Substitutions in a nanobody against a DUF2188 protein

The starting design is a nanobody modelled against the helices and a neighbouring strand of a DUF2188 domain-containing protein from Caulobacterales.

Target sequence: MPTYRAYRLDADREFRSGVWIDARNDLDAVQRAEELCDPATPFVEVRKADRVIDEVDCEEVAEEKPSVSRSGSRGVA

Starting nanobody: QVQLQESGGGLVQAGGSLRLSCTTSGLTRSNRVLSWFRQAPGEEREFVGAILIRGTATDYADSVKGRFTISRDNAKNTFYLQMNSLKTEDTAVYYCAASSSLKNYYRNNPDYWGQGTQVTVSS

Computed backbone of the complex, before any changes:
């Protein structure tokens, strides 16, 4: 199983911490890197060796999974 | 409405190359992965490869790894499947598909399908 490095970055894209990820492929590595998103981690950069695979924008990940429940039944009267 | 239209299929000699196109419209943020599948007569559709719609990460089936490459041209809203070193076993109808799942993009249940384009590889 290939090994990737995920870099947690701050808002200025400066390095904060790193995590090793074992993933089946580049897409799986990105999926696992999205799981590292939290309020203190705006970006996660995924690398394989010295090659950048992708950069996760954790605000976009949060937008795709709505956490605001102004009403859990907003499509329902 | 999401629409996917494949083109570029045809007849090609074994060992040859062909590039398929998938022109997209109406993709939303919930569409995460653009995949290619193929179906030979009498068989189920099988996964070929995938790319993040808004990224560069890819995945390929073992049977095509090293021979097929997925790319995109954002200005044309088009994804490509470059097929090199083609074999008669690659003969199939090829489909592009869009999925909301980074976990299940390789399963035969994407949210949207194109109409398909025939690739025929002669020996």
């Amino acid at each position: 199983m290939p090994t990737y490095r995920a870099y947690r970055l701050d808002a200025d894209r400066e390095f904060r911490s790193g995590v090793w990820i074992d993933a089946r492929n580049d897409l799986d590595a990105v999926q696992r890197a999205e799981e590292l998103c939290d309020p203190a981690t705006p970006f996660v950069e995924v690398r394989k060796a010295d090659r950048v695979i992708d950069e996760v924008d954790c605000e976009e990940v949060a937008e795709e999974k709505p956490s605001v429940s102004r009403s859990g039944s907003r499509g329902v009267a | 409405q999401v629409q996917l239209q494949e083109s570029g299929g045809g007849l090609v000699q074994a060992g040859g190359s062909l590039r398929l196109s998938c022109t997209t419209s109406g993709l939303t943020r919930s569409n995460r992965v653009l995949s290619w599948f193929r179906q030979a007569p009498g068989e189920e559709r099988e996964f070929v490869g995938a790319i993040l719609i808004r990224g560069t990460a890819t995945d390929y089936a073992d049977s095509v790894k090293g021979r097929f490459t997925i790319s995109r041209d954002n200005a044309k809203n088009t994804f490509y499947l470059q097929m090199n070193s083609l074999k008669t076993e690659d003969t199939a109808v090829y489909y592009c598909a869009a999925s909301s799942s980074l976990k299940n993009y390789y399963r035969n249940n994407p949210d949207y399908w194109g109409q398909g384009t025939q690739v025929t590889v002669s020996s």

The nanobody's Val33, Leu52, Ala57, Asp59 and Tyr105 gather around target Leu27, while Leu102 and Lys103 rest on target Gln31. In CDR1, Arg29 and Arg32 form salt bridges with target glutamates. Numbering is sequential along each chain, and residues belong to the nanobody unless marked as the target's. All structures and changes in binding are computed predictions, not measurements.

In CDR2, Thr58 grazes target Asn25, Asp26 and Leu27. What does T58Q do?

Result: It is predicted to be harmless, with no real gain, and the starting design stays. Glutamine makes the same faint contacts, although the Thr56 backbone gains a hydrogen bond to target Asp54.

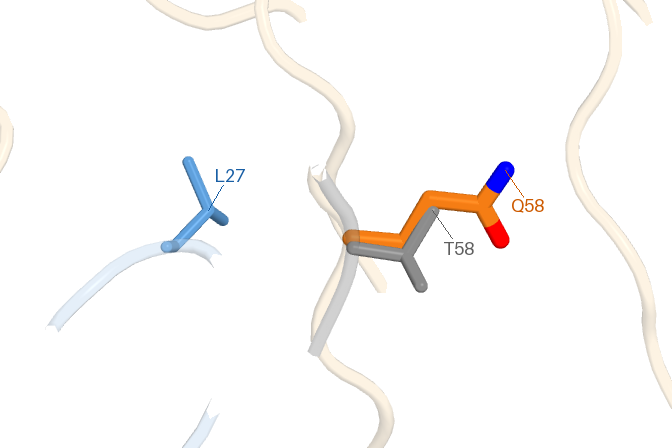
T58Q beside target Leu27, with the old side chain gray, the new one orange and the target blue. Here and below, any dashes link polar atoms that lie close in one sampled model; the text goes by what most predictions agree on, which may be fewer bonds.

Thr56 in CDR2 hydrogen-bonds to the backbone of target Ile53. How does T56Y fare?

Result: The substitution is predicted to be helpful, and this mutant becomes the current lead. The backbones of Tyr56 and Ala57 now bond to target Asp54, so tyrosine may act by settling the loop against the strand.

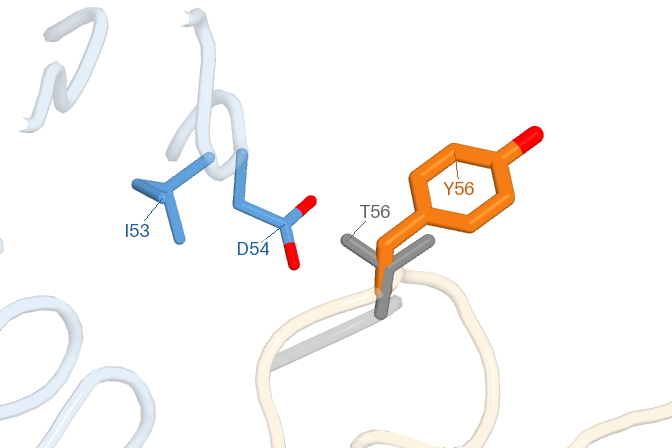
T56Y with target Ile53 and Asp54.

In CDR3, Tyr105 lies against target Leu27, while Ser100 and Asn104 have no lasting contact. What follows from S100N, N104G and Y105H?

Result: The combination is predicted to be harmless but no improvement, and is not kept. His105 leaves target Leu27 and Tyr106 takes its place, perhaps compensating.

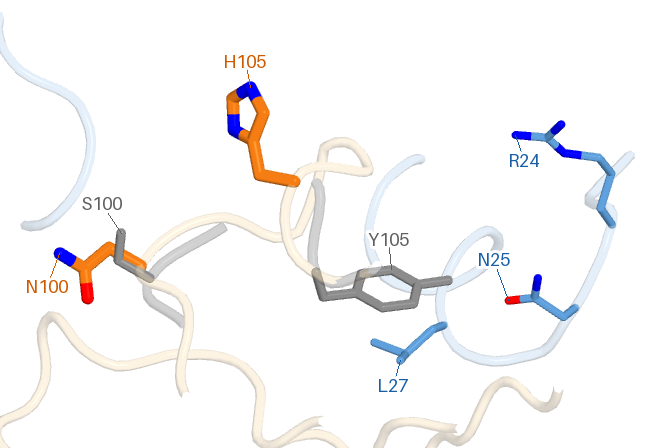
Y105H and S100N with target Arg24, Asn25 and Leu27.

Ala50 in CDR2 only brushes target Leu27. What about A50P?

Result: This is predicted to be very harmful, and the mutant cannot be reliably placed on the target. Proline restricts the backbone and lacks an amide hydrogen, so it may distort the base of the loop.

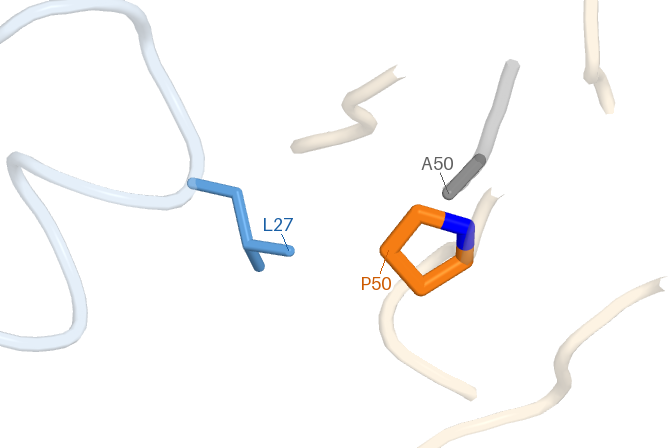
A50P with target Leu27.

Asp59 in CDR2 hydrogen-bonds to target Asn25 and also touches target Leu27. How does D59N compare?

Result: It is predicted to be harmful. Asparagine keeps the same contacts, so they do not explain the decline; the lost charge may matter.

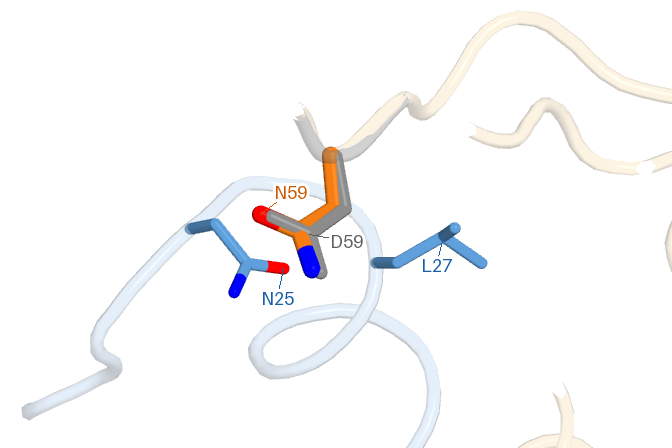
D59N with target Asn25 and Leu27, the old binder overlaid on the new pose.

Tyr56 bonds through its backbone to target Asp54. What happens with Y56I?

Result: The mutant is predicted to be harmful to binding. Ile56 merely skims target Val52 and Ile53, and a backbone hydrogen bond between Thr58 and target Leu27 disappears. A side chain branched near the backbone may suit this loop less well.

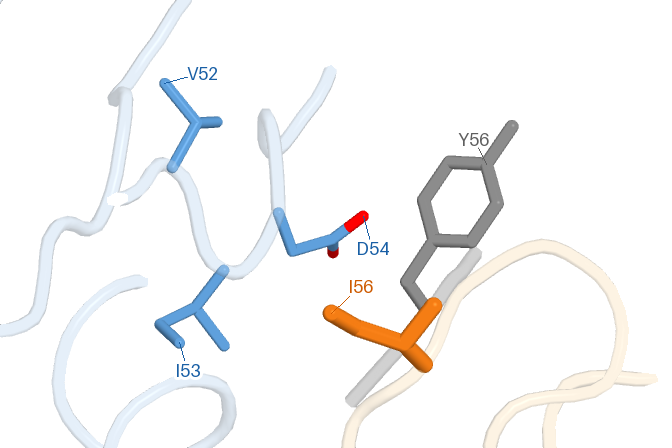
Y56I with target Val52, Ile53 and Asp54.

Asn31 in CDR1 has no stable partner, Tyr56 bonds to target Asp54, and Tyr106 in CDR3 grazes target Arg24. What do N31T, Y56T and Y106N do?

Result: Together they are predicted to be harmful. Thr56 bonds to both target Ile53 and Asp54, and the other new residues make no lasting contact, leaving the cause unclear.

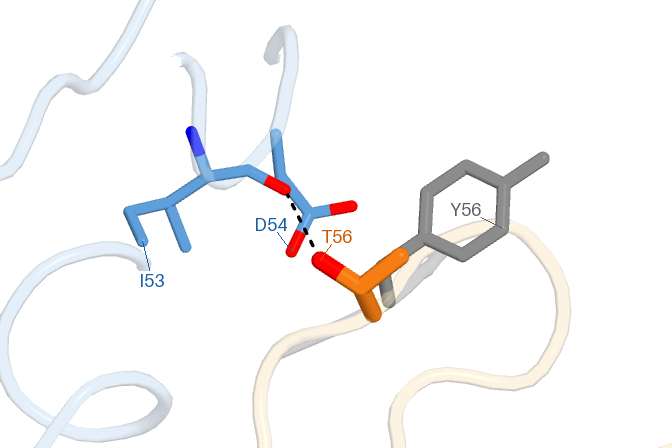
Y56T with target Ile53 and Asp54.

Ile51 in CDR2 lightly touches target Leu27. How does I51W fare?

Result: Tryptophan here is predicted to be very harmful. It finds no target partner, and the Thr58 backbone bond is lost. Its bulk may disturb the packing beneath CDR2.

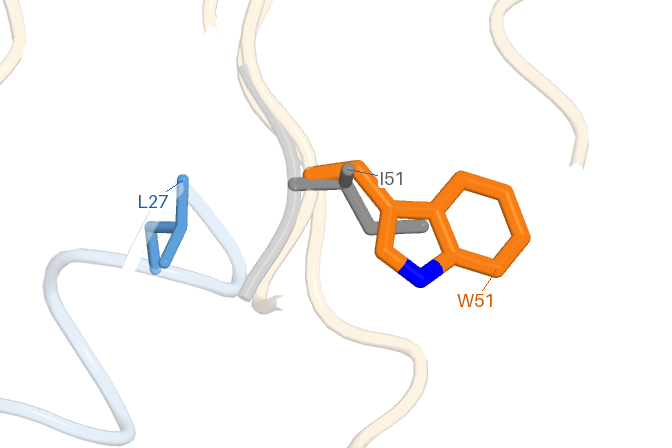
I51W with target Leu27.

Val33 in CDR1 rests on target Leu27. What is the effect of V33Y?

Result: It is predicted to be harmful. Tyr33 touches target Leu27 and Gln31 and hydrogen-bonds to target Glu34, but Leu102 loses target Val30 and Gln31, and the Thr58 bond goes. The ring probably crowds its neighbours.

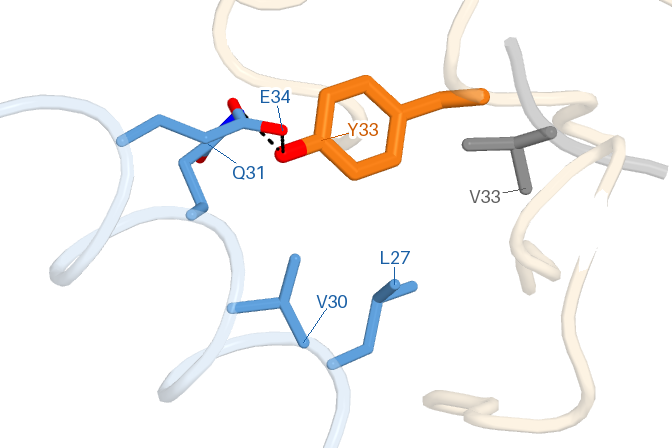
V33Y with target Leu27, Val30, Gln31 and Glu34.

Ile51 and Tyr106 brush target Leu27 and Arg24 respectively, and Tyr56 bonds to target Asp54. What comes of I51L, Y56L and Y106D?

Result: The set is predicted to be severely harmful. Leu56 lies against target Ile53, bonding backbone to backbone, while Ala57 and Thr58 lose their backbone bonds and Asp59 leaves target Leu27. CDR2 may have shifted, though no single substitution can be blamed.

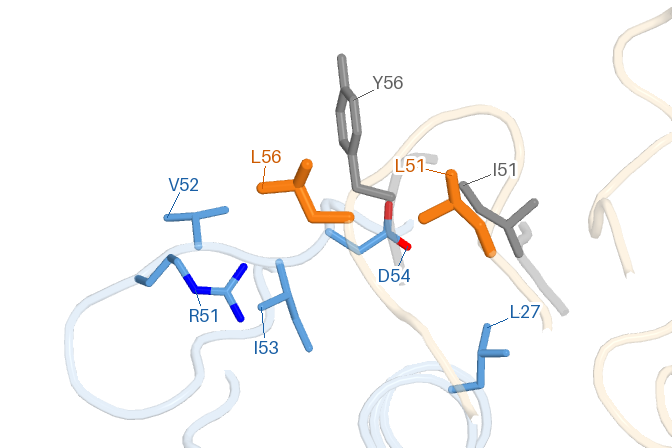
Y56L and I51L with target Leu27, Ile53 and Asp54.

Ser30 in CDR1 has no lasting contact, while Gly55 grazes target Asp54 and Tyr56 bonds to it. What about S30G, G55V and Y56S?

Result: These are predicted to be very harmful, and no dependable binding arrangement emerges. The CDR2 turn may need glycine's flexibility, but the three effects cannot be separated.

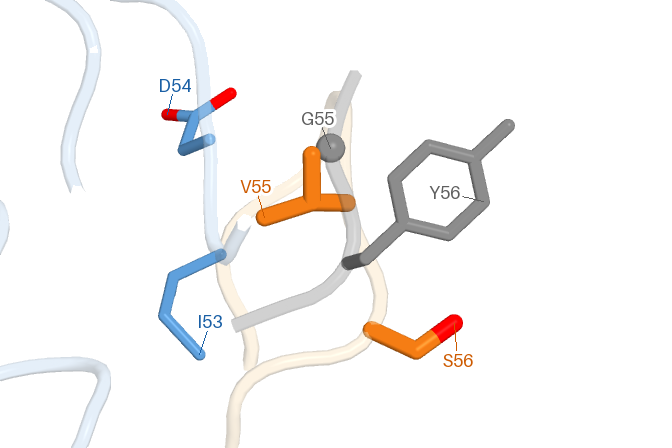
G55V and Y56S with target Ile53 and Asp54.

Gly55 and Tyr56 sit by target Asp54, and Lys103 in CDR3 lies on target Gln31. How do G55A, Y56T and K103G fare?

Result: The trio is predicted to be highly harmful. Ala55 touches target Asp54 and Thr56 bonds to the backbone of target Val52 and Ile53, but Gly103 scarcely reaches target Gln31. The Ala57 and Thr58 backbone bonds vanish, and Tyr106 replaces Tyr105 on target Leu27, suggesting a less favorable seating.

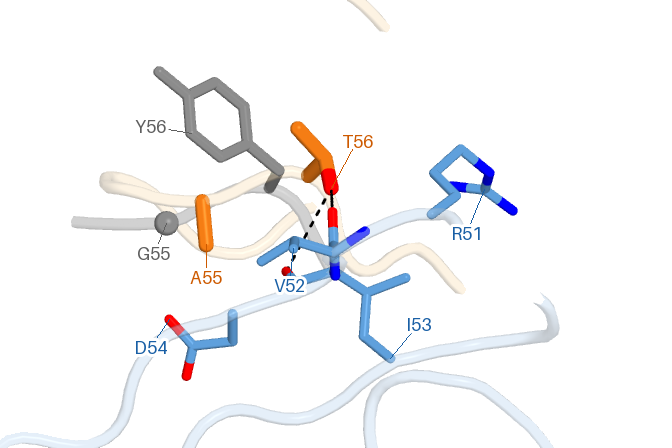
Y56T and G55A with target Val52, Ile53 and Asp54.

Leu52 in CDR2 presses on target Leu27 and Val30, Tyr105 also meets target Leu27, and Ser100 has no stable partner. What do L52K, S100N and Y105H do?

Result: They are predicted to be helpful, and all three enter the current lead. Lys52 keeps target Val30, forms a salt bridge with target Asp54 and bonds to the backbone of target Glu55. Arg29 pairs with target Asp57, Ser101 bonds to target Glu64, and Tyr106 covers target Leu27 in place of His105. The other two substitutions appeared in an earlier neutral mutant, so lysine is the likeliest contributor, though it is not tested alone.

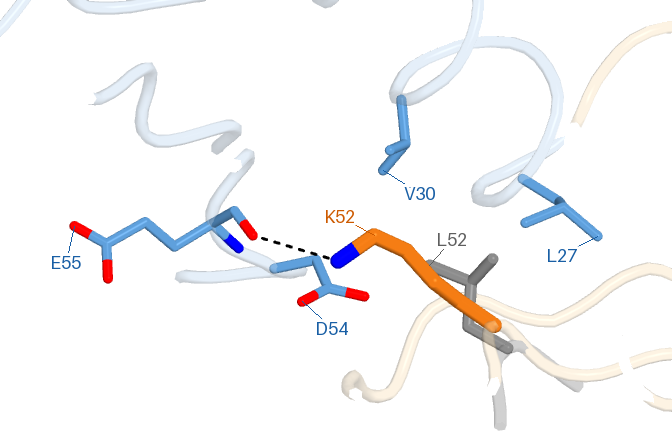
L52K with target Leu27, Val30, Asp54 and Glu55.

Ser99, His105 and Pro110 in CDR3 all lack lasting target contacts. What follows from S99R, H105Y and P110A?

Result: This combination is predicted to be helpful and becomes the current lead. The restored Tyr105 takes target Leu27 back from Tyr106 and hydrogen-bonds to target Asn25. Arg99 and Ala110 find no partner, although positive charge may suit this acidic target. The credit cannot be divided.

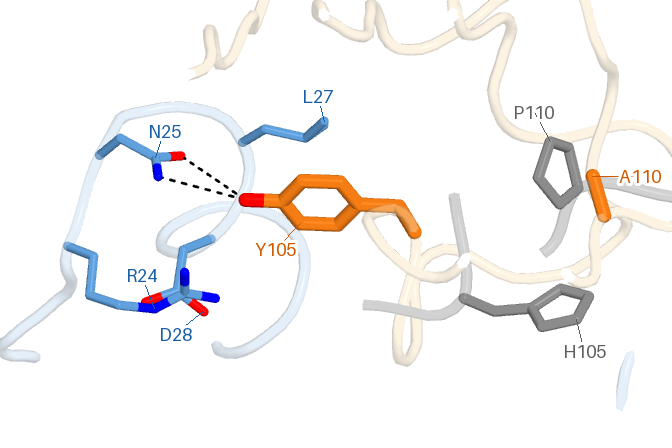
H105Y and P110A with target Arg24, Asn25, Leu27 and Asp28.

Lys52 engages target Val30, Asp54 and Glu55, Arg99 has no partner, and Lys103 now grazes target Gln31 and Glu35. How do K52L, R99D and K103G compare?

Result: They are predicted to be very harmful. Leu52 returns to target Leu27 and Val30 without the salt bridge, and the Thr58 bond is lost. Each substitution removes positive charge, plausibly weakening the expected attraction to an acidic surface.

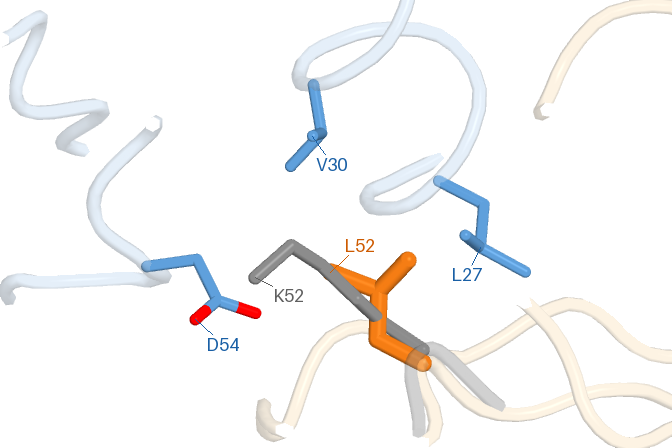
K52L with target Leu27, Val30 and Asp54, the old binder overlaid on the new pose.

Ala50 brushes target Leu27, Lys103 target Gln31 and Glu35, and Tyr106 target Arg24. What happens with A50V, K103S and Y106Q?

Result: The set is predicted to be severely harmful. Val50 presses on target Leu27 and the Asn104 backbone bonds to target Gln31, but Tyr105 loses its partners and Thr58 its backbone bond. Crowding around target Leu27 and lost charge are both possible causes.

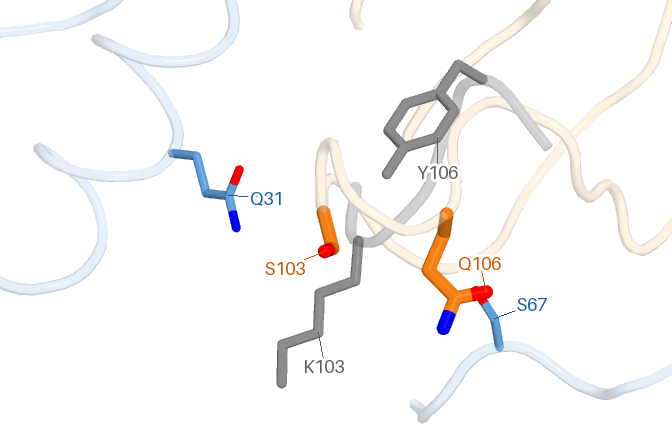
K103S and Y106Q with target Gln31 and Ser67, the old binder overlaid on the new pose.

Lys52 touches target Val30, pairs with target Asp54 and bonds to target Glu55. What does K52H do?

Result: Histidine is predicted to be harmful. It keeps target Val30 and hydrogen-bonds to target Asp54, but the salt bridge and backbone bond go, and Ala57 packs less closely. Lysine's reach and charge both seem to count.

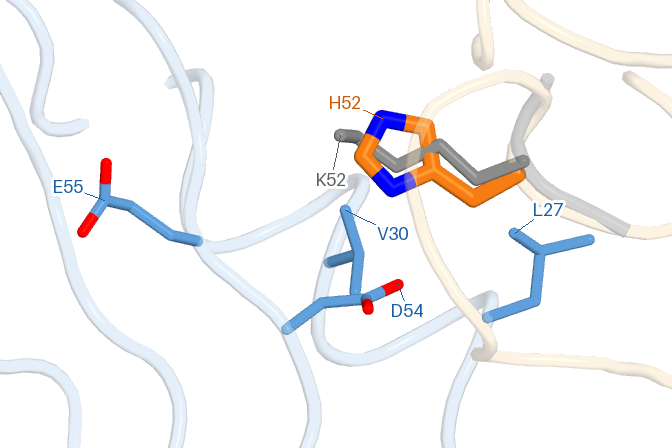
K52H with target Leu27, Val30, Asp54 and Glu55.

Tyr105 covers target Leu27 and hydrogen-bonds to target Asn25. How does Y105M fare?

Result: It is predicted to be harmful. Methionine keeps the nonpolar contact but loses the hydrogen bond, and Ala57 leaves target Val30. Tyrosine's dual role appears useful in this lead, although an earlier mutant tolerated histidine when Tyr106 stepped in.

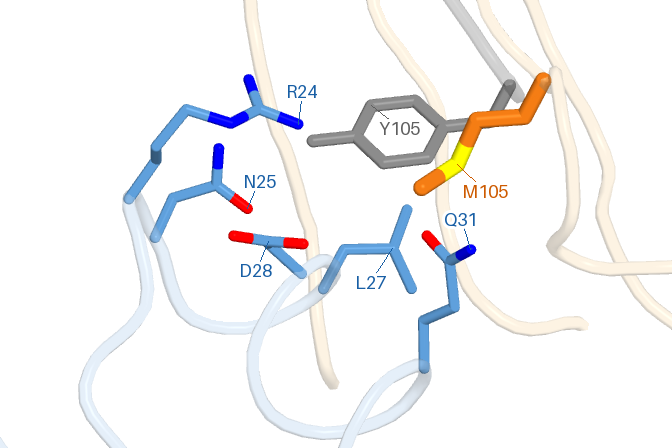
Y105M with target Asn25, Leu27 and Gln31.

The best design carries L52K, T56Y, S99R, S100N and P110A. It is predicted to bind far better than the start, with a confidently modelled interface.

Final nanobody: QVQLQESGGGLVQAGGSLRLSCTTSGLTRSNRVLSWFRQAPGEEREFVGAIKIRGYATDYADSVKGRFTISRDNAKNTFYLQMNSLKTEDTAVYYCAARNSLKNYYRNNADYWGQGTQVTVSS

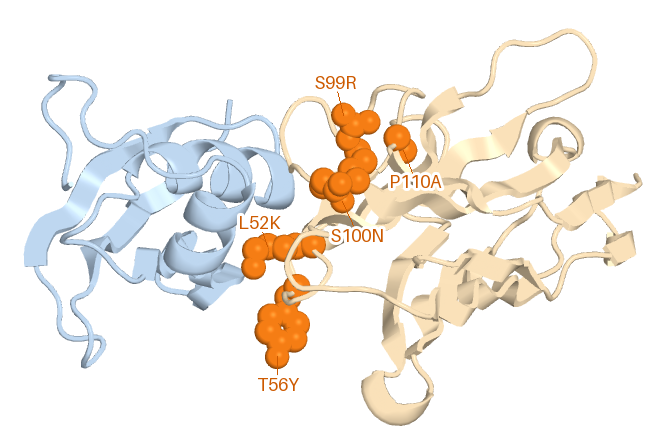
The final complex, with the target pale blue, the nanobody pale orange and side chains that differ from the start as orange spheres.

The predictions favor a binder that surrounds target Leu27 and Val30 snugly and meets the nearby acids with positive charge. Ala57, Leu102 and Tyr105 supply the packing, with Asp59 and Tyr105 bonding to target Asn25. A long, positive side chain at position 52 reaches target Asp54, while Arg29, Arg32 and Arg54 pair with target Glu60 and other acidic residues. Tyrosine is the preferred residue tried at 56, where the backbone from 56 to 58 bonds to target Asp54 and Leu27.

The predictions disfavor proline at 50, bulky rings at 33 and 51, and asparagine at 59, along with combinations that replace Gly55 or strip positive charge. In these models, a new contact does not pay when it comes with the loss of CDR2's backbone bonds.